Refining a nanobody against a Lentisphaera sigma factor

A tryptophan, the largest of the side chains, sits among charged and oily neighbours on a helical face of the target, a probable extracytoplasmic function alternative sigma factor from Lentisphaera. The binder is a nanobody. Every structure and outcome here is a computer prediction, and none is measured.

Target sequence: MKPEEIIANFSKEHRRLWAMAYSICHDYHLCDDILQEVSITLIKKADDFDSERAFLPWAIGITRIQALRASQKKKLDKLDLSEDSLDIIEKQICENYQDEVLESRLQSLKSCLGKISGENYQILKMKYIKGESARQIAQSIGRSETATHSLLQRLRLSLQKCIISKAINS

Starting nanobody: EVQLVESGGGQVETGGSLRLSCQASGSVSRIIFIAWFRQRPGKEREFVATILSRSGITTYGSSVKGRFTISRDNAKSTVYLQMNSLKPEDTAVYYCYAVYGFYDSWGQGTQVTVSS

Predicted complex (target, then binder):
């Protein structure tokens, strides 16, 4: 695939690629970094693209790998996402072609974040946006590291549950 | 959000040159790339050139490669398209386009007219 074709296809599909990265990282700024690296990788691997394959499954696969690497490198607490769950998410993103469906999922995330109390939202922001360690967060909120890890896990699961509930209720 | 403003369009004779500018404002740190597209009369919008924000890698459409050069000035948040050896088929509305995060933005466009 020629590099100009990569850019054109990336322009059409960037929302789906971002959605895949976000489903793994749940970190707004990390997703931007991931998509910048994905765009470079797609151009460098343009000659490796099998012309009989669709662009989106190939680009989503690269995005999934880059998001997992970025999550590991930043020592993020993974959401409890198995390979089966990631496969389901990838399939849903590929099959949901309409931008309105993807925008609805983003609105559901924003709505669910709005239901989290101000203190809990700041804790999530410290972890996933500012990149603070559980120790740093524990010091800020006056709790043990163990209690902070448990709190972060409960908040993450509650957010995931809210997002899934809104997607089903569509 | 990102706003894009194009300038530098106009009328020029065949073989002439023009330089287009695209000034970005707002959440410019989120931009993955800026691209130029053009829409010729009665045609669909087509890719012209792009520059990746992080790496600076440039890519050109086959019809403009060797004649057009995309560049950037990060201090001014501005991307340029230097168009040399212009031909009548380069007559089009030229649009600046940016992808940033989940979103994209188009500029309003600037007319380039190349006369015989």
């Amino acid at each position: 695939m020629k590099p100009e074709e990569i850019i054109a296809n990336f322009s059409k599909e960037h929302r789906r690629l971002w959605a895949m990265a976000y489903s793994i990282c749940h970190d707004y700024h990390l997703c931007d970094d991931i998509l910048q690296e994905v765009s470079i990788t797609l151009i460098k691997k343009a000659d490796d693209f099998d012309s009989e394959r669709a662009f989106l499954p190939w680009a989503i696969g690269i995005t999934r790998i880059q998001a997992l690497r970025a999550s590991q490198k930043k020592k993020l607490d993974k959401l409890d996402l198995s390979e089966d769950s990631l496969d389901i998410i990838e399939k849903q993103i590929c099959e949901n072609y309409q931008d309105e469906v993807l925008e609805s999922r983003l609105q559901s995330l924003k709505s669910c974040l709005g239901k989290i109390s101000g203190e809990n939202y700041q804790i999530l922001k410290m972890k996933y946006i500012k990149g603070e360690s559980a120790r740093q967060i524990a010091q800020s909120i006056g709790r043990s590291e163990t209690a902070t890890h448990s709190l972060l896990q409960r908040l993450r699961l509650s957010l995931q549950k809210c997002i899934i509930s809104k997607a089903i209720n569509s | 959000e990102v706003q894009l403003v194009e300038s530098g369009g106009g009328q020029v004779e065949t073989g002439g040159s023009l330089r287009l500018s695209c000034q970005a404002s707002g959440s410019v740190s989120r931009i993955i790339f800026i691209a130029w597209f053009r829409q010729r009369p009665g045609k669909e919008r087509e890719f012209v050139a792009t520059i990746l924000s992080r790496s600076g890698i440039t890519t050109y459409g086959s019809s403009v490669k060797g004649r057009f050069t995309i560049s950037r000035d990060n201090a001014k948040s501005t991307v340029y398209l230097q168009m040399n050896s212009l031909k009548p088929e380069d007559t089009a509305v030229y649009y600046c386009y940016a992808v940033y995060g989940f979103y994209d933005s188009w500029g309003q466009g600037t007319q380039v007219t190349v006369s015989s």

Numbering runs sequentially along each chain, without an antibody scheme. Substitutions are always in the binder, and each trial is built on and compared with the current lead, initially the starting nanobody.

Trial 1. Q: Is Leu52Thr expected to raise or lower affinity? A: It is expected to lower it. Leu52, in the binder's CDR2 loop, rests against the target's Ser39, Ile40 and Ile43. Threonine only grazes the helix and no longer reaches Ile43, probably being too short and polar for this oily patch. Leucine stays.

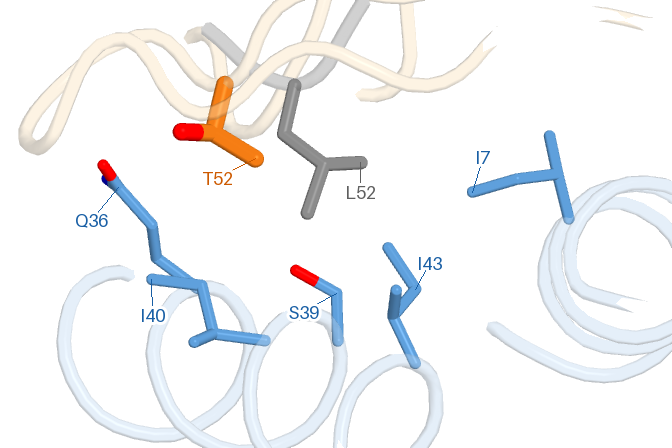
Leu52Thr near the target's Gln36, Ser39, Ile40 and Ile43, with the old side chain gray, the new one orange and target residues blue. Here and below, any dashes link polar atoms that lie close in one sampled model; the text goes by what most predictions agree on, which may be fewer bonds.

Trial 2. Q: How does Val99Pro compare with the current lead? A: It probably outperforms it. Both side chains at this CDR3 position lie against the target's His14, while the binder's Tyr97 gains a hydrogen bond to the backbone of target Ser11. Proline's ring restricts the backbone and may hold the loop in a useful shape. This variant becomes the current lead.

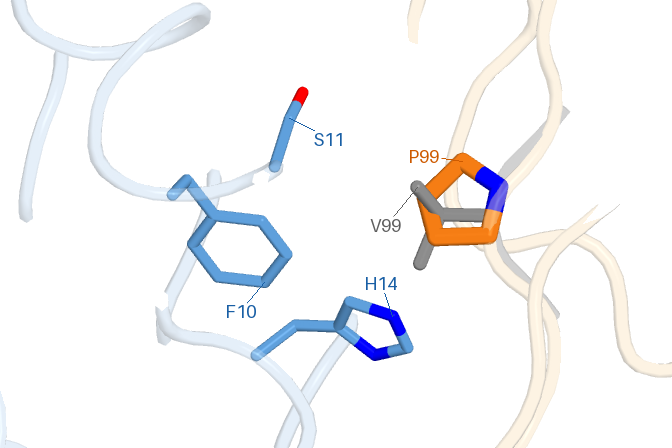
Val99Pro beside the target's Phe10, Ser11 and His14.

Trial 3. Q: After Ile31Ala, Ser55Val and Gly101Lys, how well does the nanobody bind? A: Probably far less well. In the current lead, the backbones of Ile31 (CDR1) and Gly101 (CDR3) hydrogen-bond to the target's Gln36 and His14 respectively, and Ser55 (CDR2) touches target Ile40. The variant has no reliable placement on the target, so contacts cannot identify a culprit. All three are dropped.

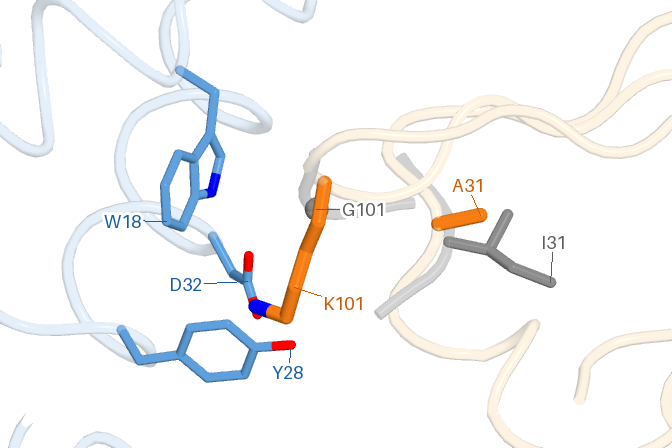
Gly101Lys and Ile31Ala, laid onto the earlier design's pose, with the target's Trp18, Tyr28 and Asp32.

Trial 4. Q: Does Ser55Trp help or hurt? A: It is predicted to hurt. Tryptophan keeps serine's contact with the target's Ile40 and extends to Glu37, but the neighbouring binder residue Arg54 stops leaning on target Gln36. The large ring may disturb CDR2 in this setting, though the contacts offer no clear explanation. The current lead stands.

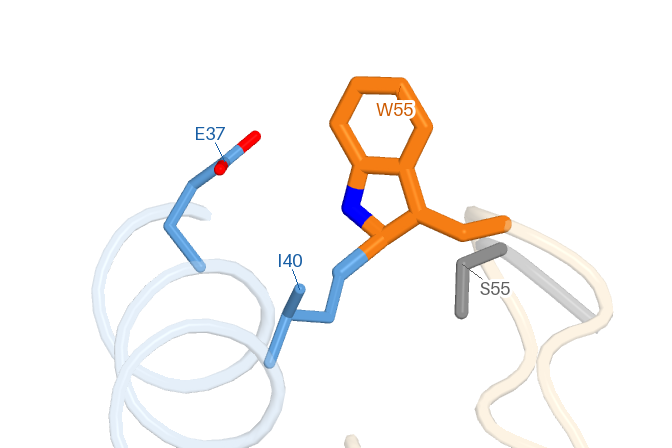
Ser55Trp with the target's Glu37 and Ile40.

Trial 5. Q: Suppose Ile34Met, Pro99Val and Phe102Tyr were present. Would this be a poorer binder? A: Yes, a much poorer one, by prediction. Position 34 in CDR1 makes no lasting contact either way, and Val99 undoes the earlier gain. In CDR3, Tyr102 forms hydrogen bonds to the target's Tyr97 and Asp99 backbone, but gives up phenylalanine's contacts with target Trp18, Leu102 and Leu106. Leaving that hydrophobic cluster may be costly. None of the three is kept.

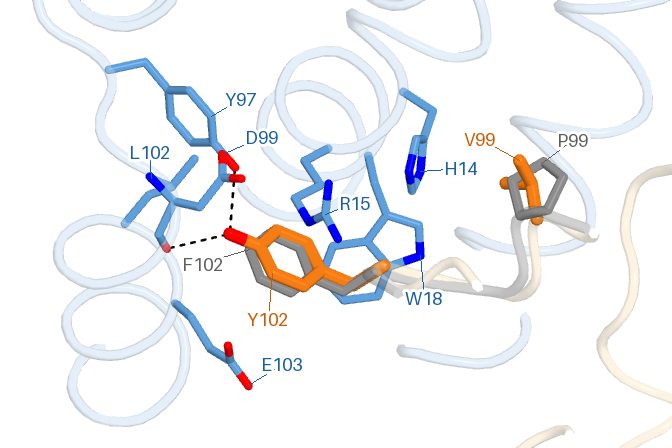
Phe102Tyr and Pro99Val among the target's His14, Arg15, Trp18, Tyr97, Asp99, Leu102 and Glu103.

Trial 6. Q: Does the variant with Arg54Phe, Ile57Thr and Tyr103Glu hold the target more tightly? A: Seemingly not; its predicted grip loosens sharply, and no trustworthy pose emerges. In the current lead's CDR2, Arg54 forms salt bridges with the target's Asp33 and Glu37, and Ile57 covers target Ile40. Tyr103, in CDR3, makes only glancing contact. Phenylalanine cannot pair with those acids, one plausible reason among three changes. The set is discarded.

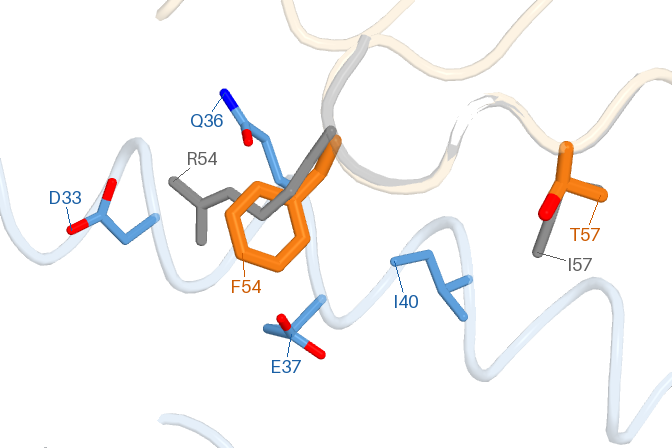
Arg54Phe and Ile57Thr with the target's Asp33, Gln36, Glu37 and Ile40.

Trial 7. Q: Are Ser55Trp, Thr59Ile and Phe102Tyr together expected to enhance or reduce affinity? A: They are expected to enhance it. In CDR2, Trp55 spans the target's Gln36, Glu37 and Ile40, and Ile59 reaches target Pro3, Glu4, Ile7 and Ile43, where threonine met only Pro3. This time Tyr102 stays against the target's Trp18, Leu102 and Leu106, adding hydrogen bonds with Arg15 and the Glu103 backbone. Trp55 fared worse alone, so context seems to matter, and no single change can take the credit. All three enter the current lead.

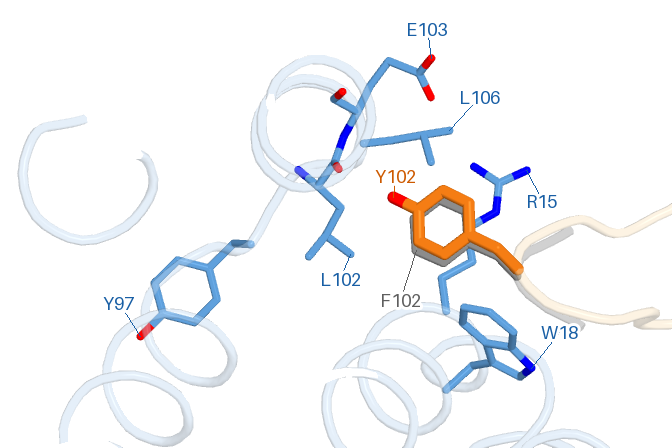
Phe102Tyr among the target's Arg15, Trp18, Tyr97, Leu102, Glu103 and Leu106.

Trial 8. Q: How does a variant with Tyr97Trp and Tyr102Ala measure up to the current lead? A: It probably underperforms it. In CDR3, Trp97 touches the target's Ser11 and His14 but loses tyrosine's hydrogen bond. Ala102 retains only target Trp18 from tyrosine's many partners. A methyl group cannot cover what a ring does, which may explain the loss, although Trp97 could contribute. Both tyrosines remain.

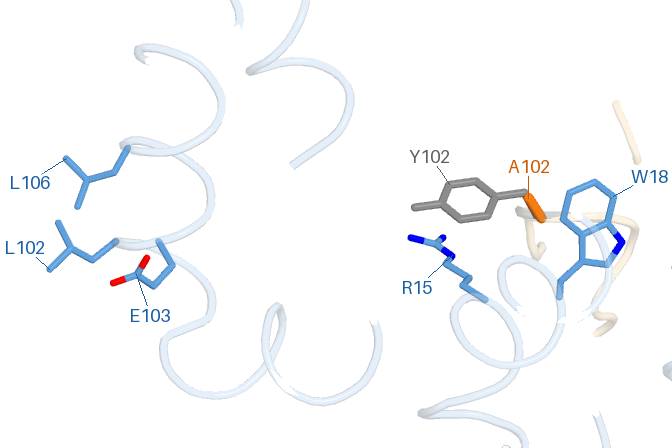
Tyr102Ala with the target's Arg15, Trp18, Leu102, Glu103 and Leu106.

Trial 9. Q: With Arg30Ser, Gly101Pro and Tyr103Met in place, how good is binding? A: Probably far weaker, with no convincing docked arrangement. Serine cannot make the salt bridge from Arg30, in CDR1, to the target's Asp32. In CDR3, Gly101 skims target His14, Trp18 and Asp32, and the backbone of Tyr103 hydrogen-bonds to His14. Proline may force a poor turn where glycine was flexible, but the effects cannot be separated. Nothing carries forward.

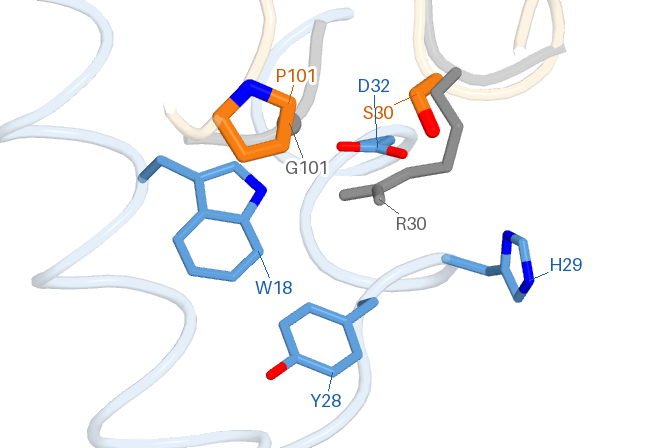
Arg30Ser and Gly101Pro near the target's Trp18, Tyr28, His29 and Asp32.

Trial 10. Q: Do Gly101Phe and Tyr102Asn help or hurt? A: They are predicted to hurt badly. Phe101 makes firmer contact than glycine, settling against the target's Tyr28 and Asp32. Asn102 keeps the backbone hydrogen bond to target Arg15 and still meets Trp18, but loses target Leu102 and Leu106. The new contacts apparently do not make up for the missing ring, or Phe101 itself strains CDR3. Both are dropped.

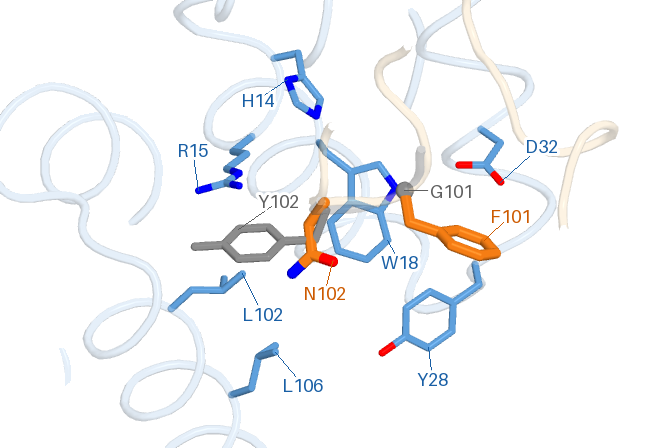
Tyr102Asn and Gly101Phe with the target's His14, Arg15, Trp18, Tyr28, Asp32, Leu102 and Leu106.

Trial 11. Q: Suppose Asp104Glu were present. Would binding suffer? A: No, it is predicted to be about as good as before. The longer acid in CDR3 still lies against the target's His14 but loses aspartate's salt bridge to Arg15. Meanwhile, the binder's Arg54 picks up a salt bridge with target Glu37. The two may offset each other, or neither may matter much. The current lead keeps aspartate.

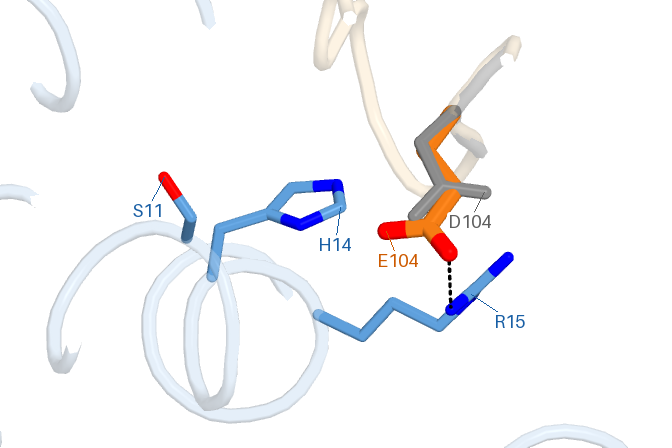
Asp104Glu beside the target's Ser11, His14 and Arg15.

Trial 12. Q: Does the Pro99Ser variant hold on more tightly? A: Seemingly not; its modelled grip loosens greatly. Serine still touches the target's His14, but further along CDR3, Tyr102 loses its backbone hydrogen bond to target Arg15 and its contact with target Leu102. Valine, proline and serine all meet His14, so proline's advantage probably lies in shaping the loop. It stays.

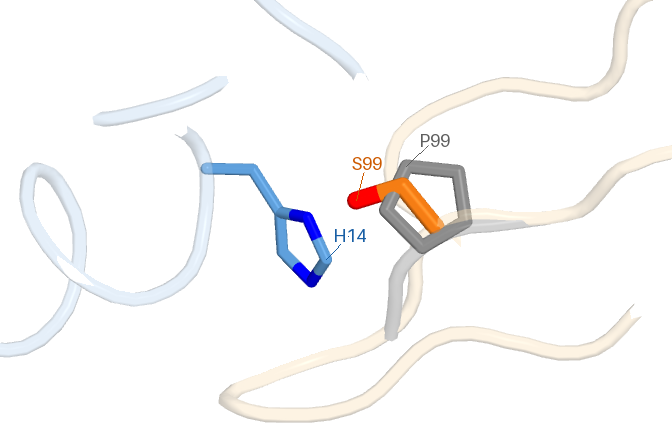
Pro99Ser against the target's His14.

Trial 13. Q: Should Phe33Tyr, Ile57Glu and Tyr102Glu raise or lower affinity? A: They are expected to lower it. Tyr33, in CDR1, keeps phenylalanine's contacts with the target's Ile7 and Phe10 and adds a hydrogen bond to Ser11. Glu57 leaves target Ile40, and Glu102 trades the target's Leu102 and Leu106 for a salt bridge with Lys110. Charged side chains seem a poor exchange for hydrophobic coverage here. None is adopted.

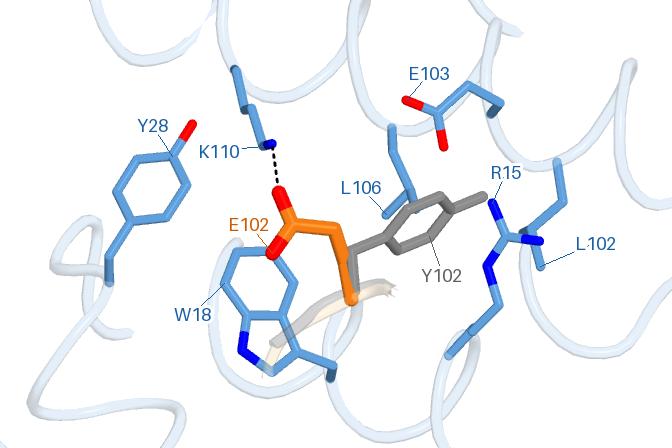
Tyr102Glu among the target's Arg15, Trp18, Tyr28, Leu102, Glu103, Leu106 and Lys110.

Trial 14. Q: How does Ile31Arg fare against the current lead? A: It probably falls far short. Either residue only brushes the target's Gln36, but the neighbours in CDR1 suffer: Arg30 loses its salt bridge with target Asp32, and Ile32 comes away from target Phe10 and Leu35. Isoleucine may brace the loop so that others can make contact. It is retained.

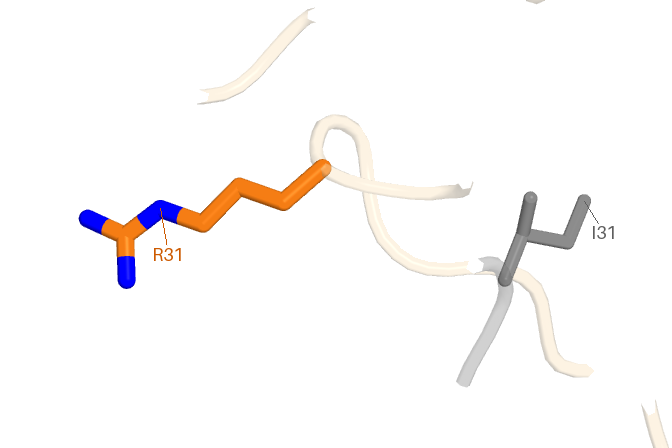
Ile31Arg, with the old binder laid onto the new pose and no target residue close enough to draw.

Trial 15. Q: After Tyr97Phe and Asp104Glu, how well does the nanobody bind? A: Probably better than before. Phe97 stays against the target's Ser11 without tyrosine's hydrogen bond, and Glu104 hydrogen-bonds to target His14 in place of aspartate's salt bridge with Arg15. Asp104Glu alone was neutral on the same design, which points to Phe97 or to the pairing. Perhaps the hydroxyl costs more to bury than its bond repays. Both join the current lead.

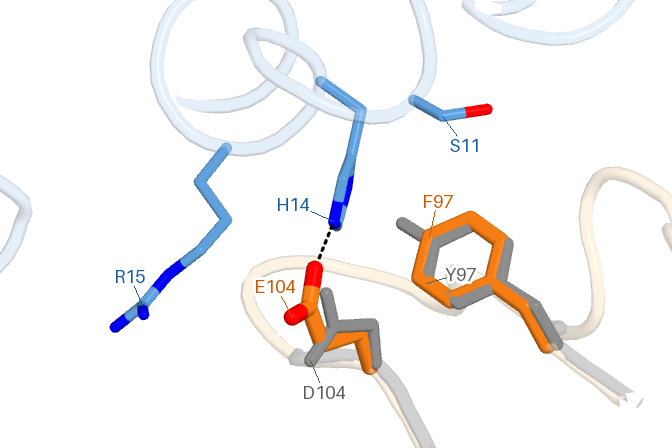
Asp104Glu and Tyr97Phe with the target's Ser11, His14 and Arg15.

Trial 16. Q: Does Ile59Met help or hurt? A: It is computed to hurt. Methionine keeps the CDR2 contacts with the target's Pro3, Ile7 and Ile43 but loses Glu4. Both side chains are hydrophobic, so isoleucine's stiffer, branched shape may simply fit better. Isoleucine remains.

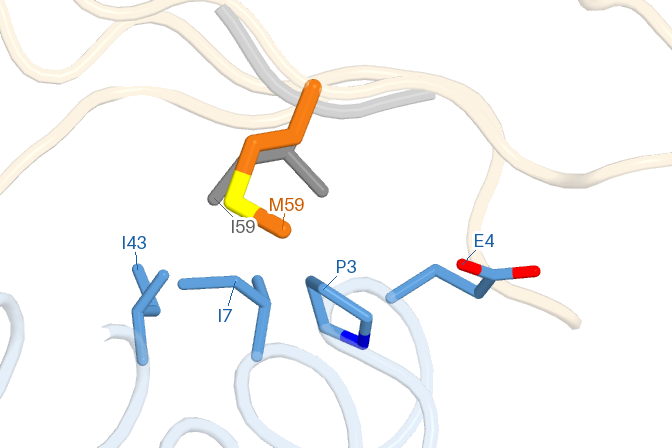
Ile59Met among the target's Pro3, Glu4, Ile7 and Ile43.

Trial 17. Q: Suppose Arg54His, Trp55Tyr and Phe97Leu were present. Would this become a poorer binder? A: Yes, it is predicted to be far poorer. His54 hydrogen-bonds to the target's Gln36 but lacks arginine's salt bridge with Glu37. Tyr55 keeps only target Ile40 of tryptophan's partners, and Leu97 scarcely reaches target Ser11. Each side chain is smaller than the one it replaces, and the losses may add up. The current lead is unchanged.

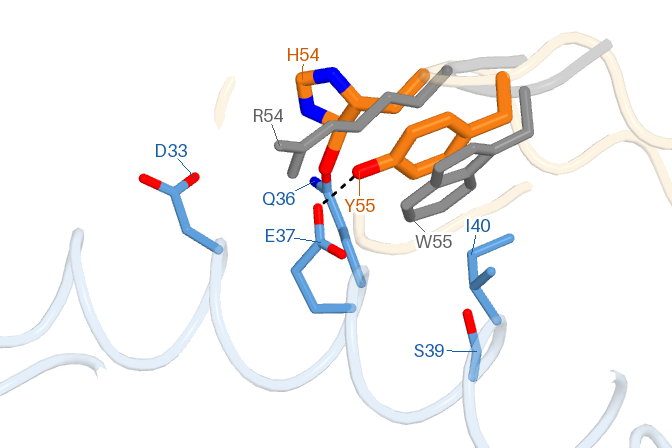
Trp55Tyr and Arg54His with the target's Asp33, Gln36, Glu37, Ser39 and Ile40.

The best design overall is the one from trial 15, carrying Ser55Trp, Thr59Ile, Tyr97Phe, Val99Pro, Phe102Tyr and Asp104Glu. It is predicted to bind far better than the starting nanobody, with a confidently modelled interface.

Final sequence: EVQLVESGGGQVETGGSLRLSCQASGSVSRIIFIAWFRQRPGKEREFVATILSRWGITIYGSSVKGRFTISRDNAKSTVYLQMNSLKPEDTAVYYCFAPYGYYESWGQGTQVTVSS

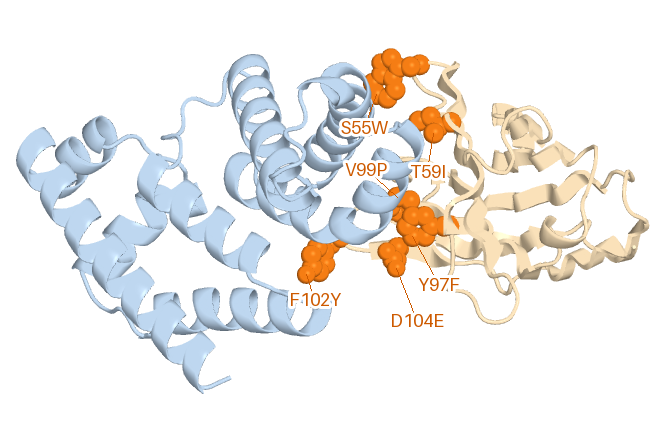
The whole final complex, with the target pale blue, the binder pale orange and side chains that differ from the start as orange spheres.

So what does this target want? The predictions favor hydrophobic coverage, flanked by a few charge pairs. In CDR3, that means an aromatic ring at binder position 102 against the target's Arg15, Trp18 and Leu102, proline at 99, and phenylalanine at 97 paired with glutamate at 104. In CDR2, they favor leucine at 52 and isoleucines at 57 and 59, along the target's Ile7, Ile40 and Ile43. Trp55 is supported only in combination. The binder's Ile32, Phe33 and framework Phe47, all retained from the start, help cover target Ile7 and Phe10, while its Arg30 and Arg54 pair with target Asp32 and Glu37.

The predictions argue against replacing Pro99 or Ile31, even though their own contacts look modest. Designs also fare worse with small or charged residues at 102, polar ones at 57, or replacements for Gly101 or either arginine, though that evidence comes from combined substitutions. Above all, avoid giving up a hydrophobic contact just to gain a hydrogen bond or salt bridge.